Target: multifunctional methyltransferase subunit TRM112, from Ustilaginomycotina

Target sequence: MSCDHVTAKLDGNLNFSGLELISKVELVISVTDTLPIMRLLTHNLLACHAKACASTSNNFPLQLENVQLEVAEVEIEEDFLRGLLPKVHWQALVSTARVLGDASLPESEPDVNDPMLDADLLKALHHVLLEIHVMEGQMRCPNCSRIFQIRNGIPNMLLAEHELPR

Starting minibinder: MLELAIREAMRIAREEDAVVNIFMRYEDGTVIRAWVWRDKESGYFNIQIIIYDPDGNIVDVYYLQRQ

Predicted starting complex, target first:
């Protein structure tokens, strides 16, 4: 079995075969100094993929515990936020934000196609998704209780060999 | 092609101890951006991938770890 550990939950079907058939136009590989420090957007995408969780949807959201947060300003891009809305697991985001002390998001999922989307809502979404960084702590699977550590803004999602799905 | 780009990025990330960006634009307008970096303690690679449709909307996001 390949040692690829799938840690994202946004799309349960990781299908690259269609993309492999399309002729590429441009490829650039470059080096950067910056790590992608864990944001609440990252948390919204993560689920437990241990063997015990292979056949359940109760492996999400991972429960943040004993976390140390850091807020860092990120330039707001409204078109990007509108594109993110349909991919966000809204109830998981709201409940997690409230546990962390941020109650600015509405309980019900906003309509991405509403041209009158409140500018204050977009600012709150931007802040919660993109500006709250999780620097230290742990995440607990609500199904199997597996702990995933967060250190220096990076979640450790590696599973031991005995935890891997066949 | 994306798999080959990820493997090359992993080689660079290991050799240069650096975060590696991948940008791919496909003929139909699909765009893929990826970040690859190595965790020094575990030796595993972290890979984050964002896929955009031809209109610029995000359609998929993946966070992978490989040995």
């Amino acid at each position: 079995m390949s040692c690829d550990h799938v840690t994202a939950k946004l799309d349960g079907n990781l299908n690259f075969s269609g993309l492999e058939l399309i002729s590429k136009v441009e490829l650039v590989i470059s080096v950067t100094d910056t790590l992608p420090i864990m944001r609440l957007l990252t948390h919204n995408l993560l689920a437990c993929h241990a063997k015990a969780c292979a056949s359940t949807s109760n492996n999400f959201p991972l429960q943040l515990e004993n976390v140390q947060l850091e807020v860092a300003e990120v330039e707001i891009e409204e078109d990007f936020l509108r594109g993110l809305l349909p991919k966000v697991h809204w109830q998981a985001l709201v409940s997690t934000a409230r546990v962390l002390g941020d109650a600015s998001l509405p309980e019900s999922e906003p309509d991405v196609n509403d041209p009158m989307l409140d500018a204050d809502l977009l600012k709150a979404l931007h802040h919660v998704l993109l500006e709250i960084h999780v620097m230290e702590g742990q995440m607990r699977c609500p199904n199997c209780s597996r702990i995933f550590q967060i250190r220096n803004g990076i979640p450790n999602m590696l599973l031991a060999e005995h935890e891997l799905p066949r | 092609m994306l798999e080959l780009a990820i493997r090359e990025a992993m080689r660079i990330a290991r050799e240069e101890d650096a975060v590696v960006n991948i940008f791919m634009r496909y003929e139909d307008g699909t765009v893929i951006r990826a970040w690859v970096w190595r965790d020094k303690e575990s030796g595993y690679f972290n890979i984050q991938i964002i896929i955009y449709d031809p209109d610029g909307n995000i359609v998929d996001v993946y966070y992978l770890q490989r040995q």

Nothing here is measured: every structure and every effect on binding is a computed prediction.

## Trial 1

Predicted affinity after changing the binder's asparagine 21 to glutamate, arginine 25 to isoleucine and leucine 64 to valine turns out lower. Neither this variant nor the starting design can be placed reliably on the target, so contacts offer no explanation. The starting design stays.

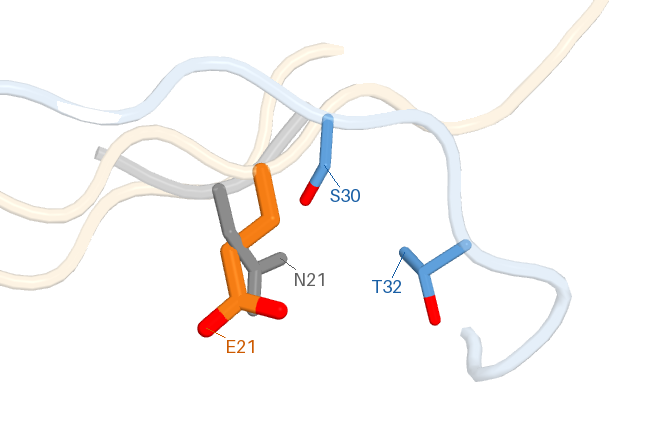
Asparagine 21 to glutamate near target Ser30 and Thr32, with the old side chain gray, the new one orange and target residues blue. The close-ups each come from a single predicted structure, whose polar contacts are dashed; only those that persist from model to model count as bonds in the text.

## Trial 2

With valine 20 to alanine, valine 61 to isoleucine and tyrosine 62 to arginine, modelled binding seems far stronger than at the start. A credible pose appears. In the binder's first strand, Ala20 grazes target Ile29 and Ser30. In its fourth, Ile61 rests against target Leu45, which Arg62 only brushes. Isoleucine's extra carbon may suit that hydrophobic helix surface, but its contribution is not isolated. All three replacements carry forward.

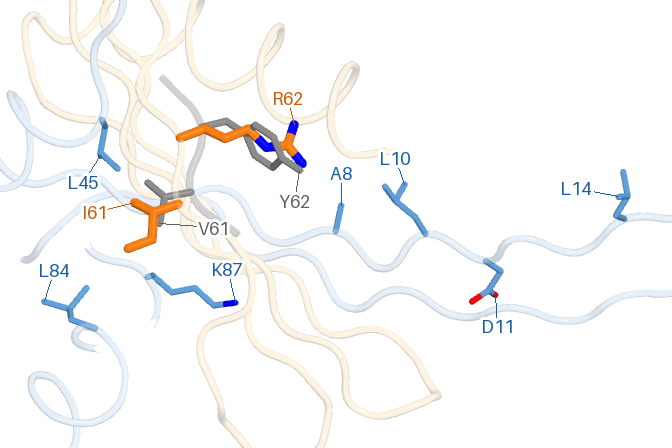
Valine 61 to isoleucine and tyrosine 62 to arginine, with target Leu45, Leu84 and Lys87.

## Trial 3

The prediction for glutamate 16 to lysine, methionine 24 to isoleucine and valine 59 to alanine places the variant level with the best design so far. Binder Ile24 keeps methionine's contact with target Leu27 but misses Val25, and helical Lys16 hardly reaches the target. Binder residue 59 hydrogen-bonds to target Lys87 through its backbone, which alanine preserves. Nothing is kept.

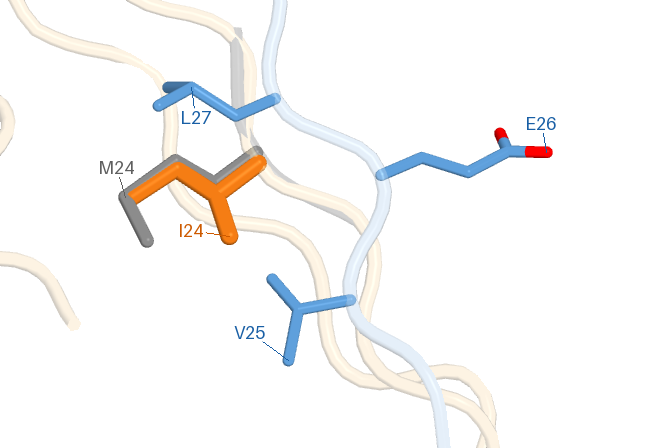
Methionine 24 to isoleucine beside target Val25, Glu26 and Leu27.

## Trial 4

Arginine 25 to lysine with tyrosine 52 to proline gives a binder predicted to hold much more loosely. Binder Lys25 keeps the backbone pairing with target Glu26 but loses arginine's salt bridge. Proline, lacking a backbone NH, may distort the binder's third strand: its residues 50 and 52 both leave target Phe80. Both replacements are dropped.

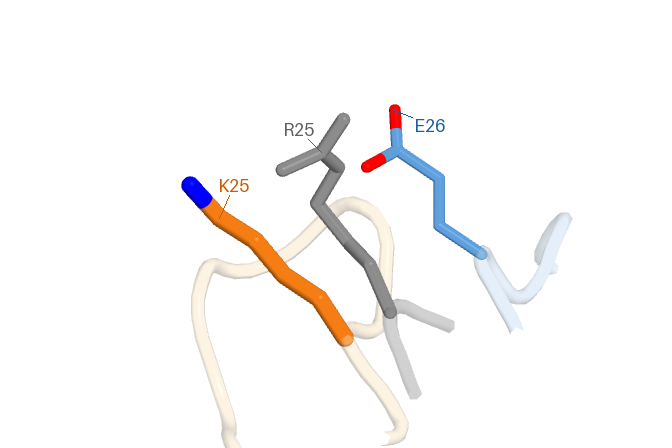
Arginine 25 to lysine opposite target Glu26.

## Trial 5

Computed affinity following leucine 4 to methionine and tyrosine 44 to alanine comes out higher. Binder residue 4, in the helix, has no lasting target contact either way. Ala44, in the third strand, touches target Leu158 as tyrosine did, while binder Gln67 now reaches Leu158 and Ile61 adds target Leu41. Removing the ring perhaps allows a closer fit, though neither replacement is tested alone. This pair joins the best design so far.

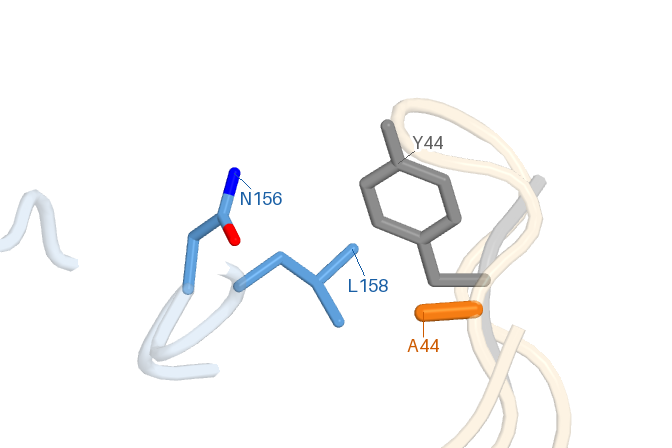
Tyrosine 44 to alanine near target Asn156 and Leu158.

## Trial 6

For alanine 5 to glycine, methionine 24 to arginine and tryptophan 37 to tyrosine, expected binding looks far weaker, and no dependable pose remains. Binder Ala5 and Met24 previously met target Leu27, while Trp37 covered target Leu35 and Pro36. Glycine can loosen a helix, arginine brings charge to a nonpolar patch and tyrosine offers a smaller ring, so any could contribute. None is retained.

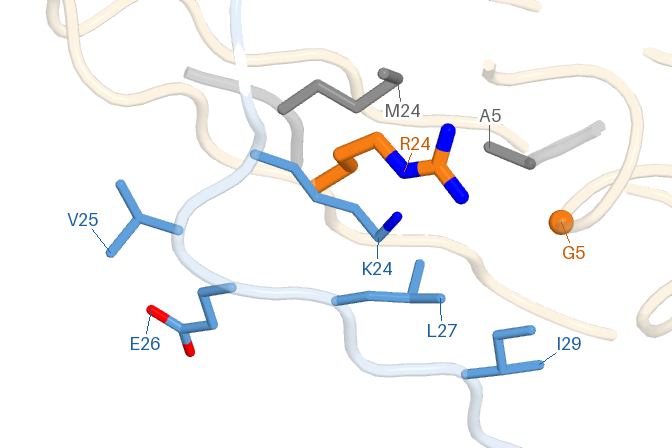
Methionine 24 to arginine and alanine 5 to glycine near target Val25, Leu27 and Ile29.

## Trial 7

Modelling glutamate 41 to alanine and glutamine 65 to arginine puts the variant far below the best design so far, with its placement uncertain. The binder's loop residue Glu41 had a salt bridge to target Arg151 and a hydrogen bond to Asn152, both impossible for alanine's side chain. Binder Gln65 hydrogen-bonded to the backbone of target Pro155 and Met157, a geometry the longer arginine may not reproduce. The pair is discarded.

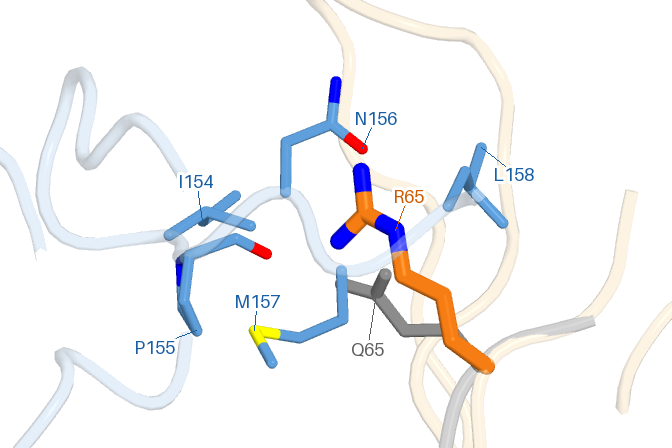
Glutamine 65 to arginine, laid onto the earlier pose, with target Pro155, Asn156 and Met157.

## Trial 8

Phenylalanine 23 to histidine with valine 59 to alanine yields a binder predicted to be tighter. Binder residue 23 still pairs with the backbone of target Val28, and residue 59 still bonds to target Lys87, so the contacts leave the gain unexplained. Ala59 also appeared in the level result of trial 3, which tentatively points to histidine, although the accompanying replacements differ. Both carry forward.

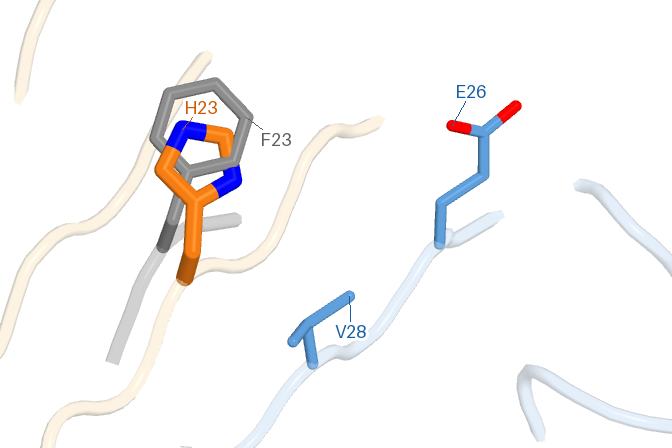
Phenylalanine 23 to histidine beside target Glu26 and Val28.

## Trial 9

Predicted affinity after arginine 14 to lysine and methionine 24 to isoleucine is essentially unchanged. Binder residue 14 stays clear of the target, and Ile24 takes over methionine's contact with target Leu27. As in trial 3, either hydrophobic side chain appears to serve. Neither replacement is adopted.

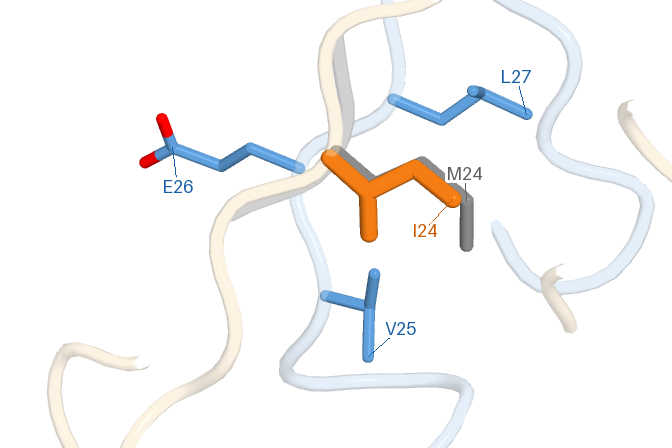
Methionine 24 to isoleucine with target Val25, Glu26 and Leu27.

## Trial 10

With alanine 5 to isoleucine, glutamate 8 to glutamine and isoleucine 58 to valine, computed binding seems much weaker. The binder's helix residues 5 and 8 keep their respective contacts with target Leu27 and Ile29. In a binder loop, the shorter Val58 still meets target Phe80 and Gly83 but loses Leu84. Poorer filling there, or crowding by Ile5, could be responsible. The variant is set aside.

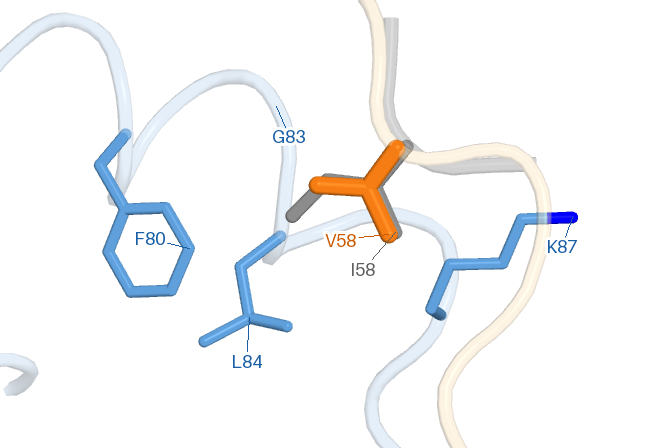
Isoleucine 58 to valine near target Phe80, Gly83 and Leu84.

## Trial 11

The calculation for glutamate 8 to lysine and arginine 25 to lysine places the variant alongside the best design so far. Binder Lys8 lies against target Ile29 despite the reversed charge, suggesting that the side chain's carbon stem matters more. Binder Lys25 maintains backbone pairing with target Glu26, and its tolerance here makes proline the likelier culprit in trial 4. Neither is kept.

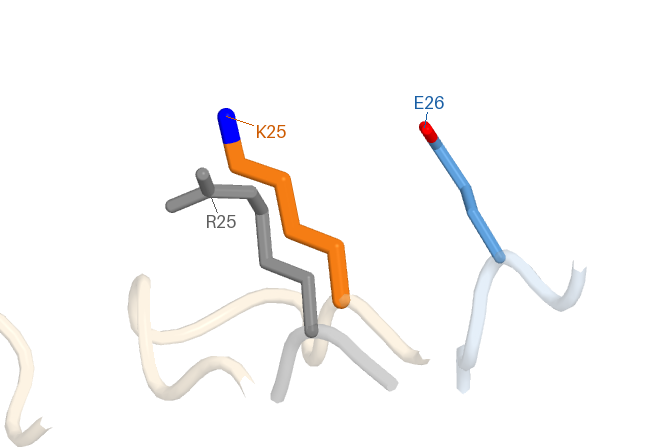
Arginine 25 to lysine next to target Glu26.

## Trial 12

Arginine 62 to glutamine with leucine 64 to proline leaves the binder predicted to be far looser. Binder residue 62 gives up its faint touch on target Leu45, while residue 64 has no stable contact before or after. Yet the pose moves, separating binder Asn21 from target Thr32, Asp39 from target Ile154 and Ile50 from target Phe80. Proline plausibly disrupts the fourth strand. Both are dropped.

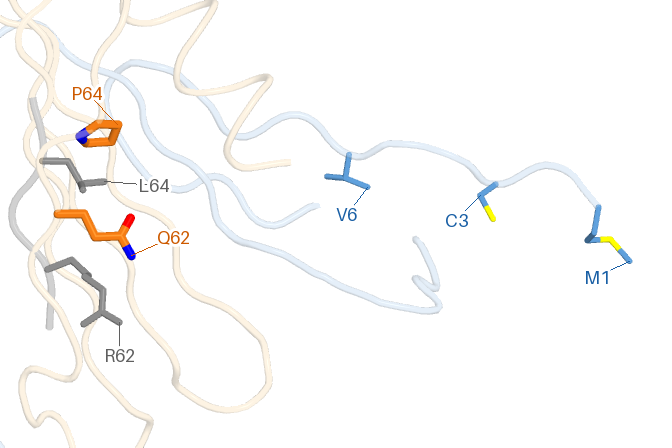
Arginine 62 to glutamine and leucine 64 to proline, with target Met1, Cys3 and Val6.

## Trial 13

Modelled affinity following asparagine 21 to glutamate and histidine 23 to arginine turns out lower. The binder's first strand stays paired with target Ser30 and Val28, but Asn21's hydrogen bond to target Thr32 disappears. Glutamate is longer and cannot donate as an amide does, which may matter, though Arg23 could share responsibility. The pair is not retained.

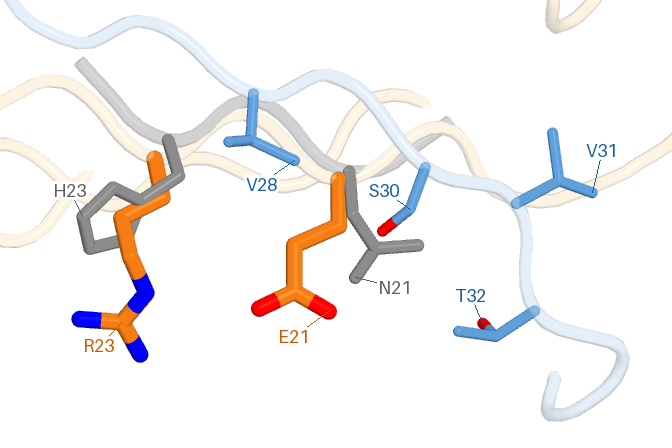
Asparagine 21 to glutamate and histidine 23 to arginine along target Val28, Ser30 and Thr32.

## Trial 14

For arginine 25 to lysine, glutamate 27 to aspartate and glutamine 65 to tyrosine, predicted binding appears far weaker. Binder Lys25 and Asp27 preserve backbone pairing with target Glu26 and Lys24. Binder Tyr65 lies against target Met157 and Leu158 but forfeits glutamine's hydrogen bonds to the target backbone, and the pose shifts. Together with trial 7, this suggests the amide matters, although neither trial isolates it. Nothing carries forward.

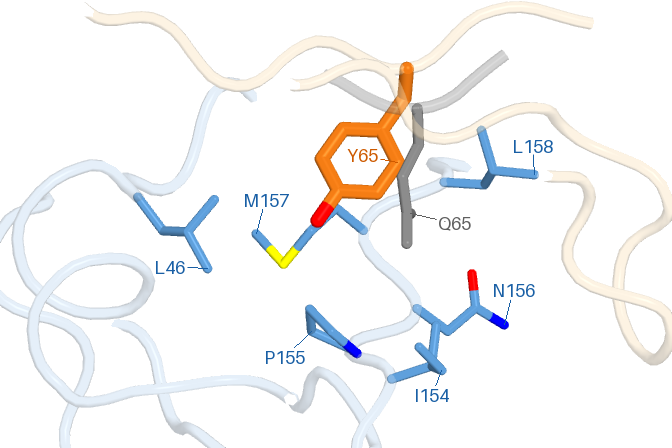
Glutamine 65 to tyrosine near target Pro155, Met157 and Leu158.

## Trial 15

The model places alanine 44 to asparagine with aspartate 60 to glutamate below the best design so far. Binder residue 44 still touches target Leu158, and residue 60 still only skims target Lys87, so the contacts reveal little. A small nonpolar side chain may suit that leucine best, consistent with trial 5. Both replacements are discarded.

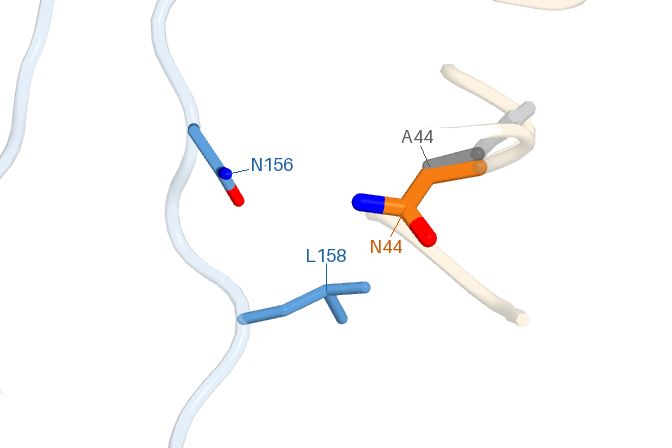
Alanine 44 to asparagine beside target Asn156 and Leu158.

## Trial 16

Leucine 2 to alanine, asparagine 46 to tyrosine and isoleucine 50 to serine give a binder expected to attach much more loosely. In a displaced pose, binder Ala2 gains target Phe16 and Tyr46 presses against target Ile154, which asparagine only grazed. Binder Ser50, small and polar, loses isoleucine's contact with target Phe80, a possible cause of the decline. None is kept.

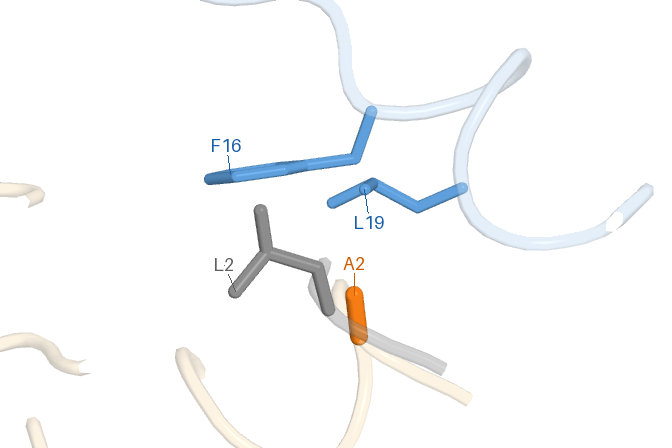
Leucine 2 to alanine, with the old binder laid onto the new pose, near target Phe16 and Leu19.

## Trial 17

Predicted affinity after isoleucine 12 to proline, aspartate 28 to asparagine and isoleucine 50 to valine comes out far lower. The pose changes, with binder Pro12 against target Val31 and Asn28 reaching target Ile22. Proline may bend the binder's helix, whose Glu8 leaves target Ile29. Binder Val50, like serine before it, misses target Phe80, hinting that side-chain reach matters. These replacements are dropped.

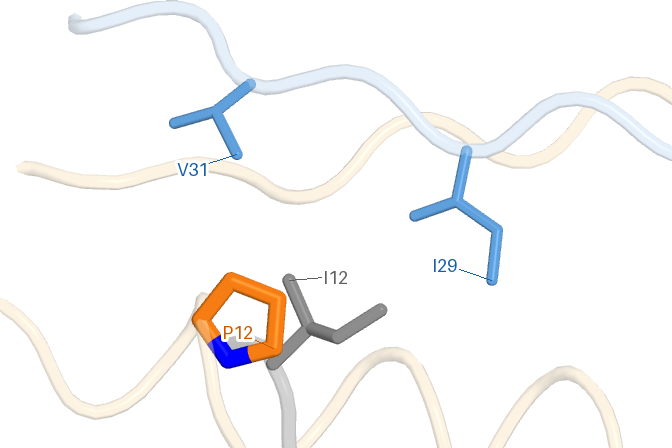
Isoleucine 12 to proline near target Ile29 and Val31.

## The resulting design

The overall best is the design from trial 8, combining the replacements of trials 2, 5 and 8. It has a confidently modelled interface and is predicted to bind far better than the start.

Final sequence: MLEMAIREAMRIAREEDAVANIHMRYEDGTVIRAWVWRDKESGAFNIQIIIYDPDGNIADIRYLQRQ

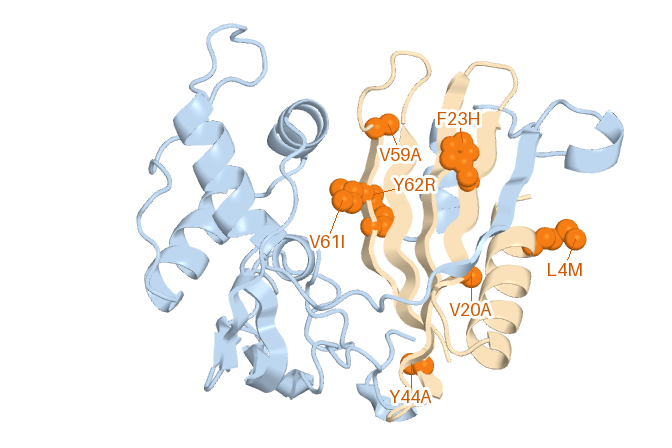
The final complex, with the target pale blue, the binder pale orange and side chains that differ from the start as orange spheres.

## What the predictions favor

The predictions favor a binder that pairs backbone to backbone with the target's edge from Lys24 to Thr32, using binder positions 19, 21, 23, 25 and 27. Asparagine at 21 adds a hydrogen bond to target Thr32, histidine is preferred at 23, and arginine or lysine serves at 25.

Nonpolar contacts surround this pairing. Binder Ala5 and methionine or isoleucine at 24 meet target Leu27, and Trp37 covers target Leu35 and Pro36. Binder Ile50 and Ile58 reach target Phe80, while Ile61 and Tyr63 lie against the target helix around Leu45. Near the target's Asn152 to Leu158 loop, the favored binder residues are acidic Glu41, small Ala44 and Gln65, whose amide bonds to the target backbone.

Most replacements were tested in groups, so the cautions are inferences: avoid proline within the binder's helix or strands, shorter side chains at 50 and 58, charge at 24, glutamate at 21, and loss of the hydrogen-bonding groups at 41 and 65.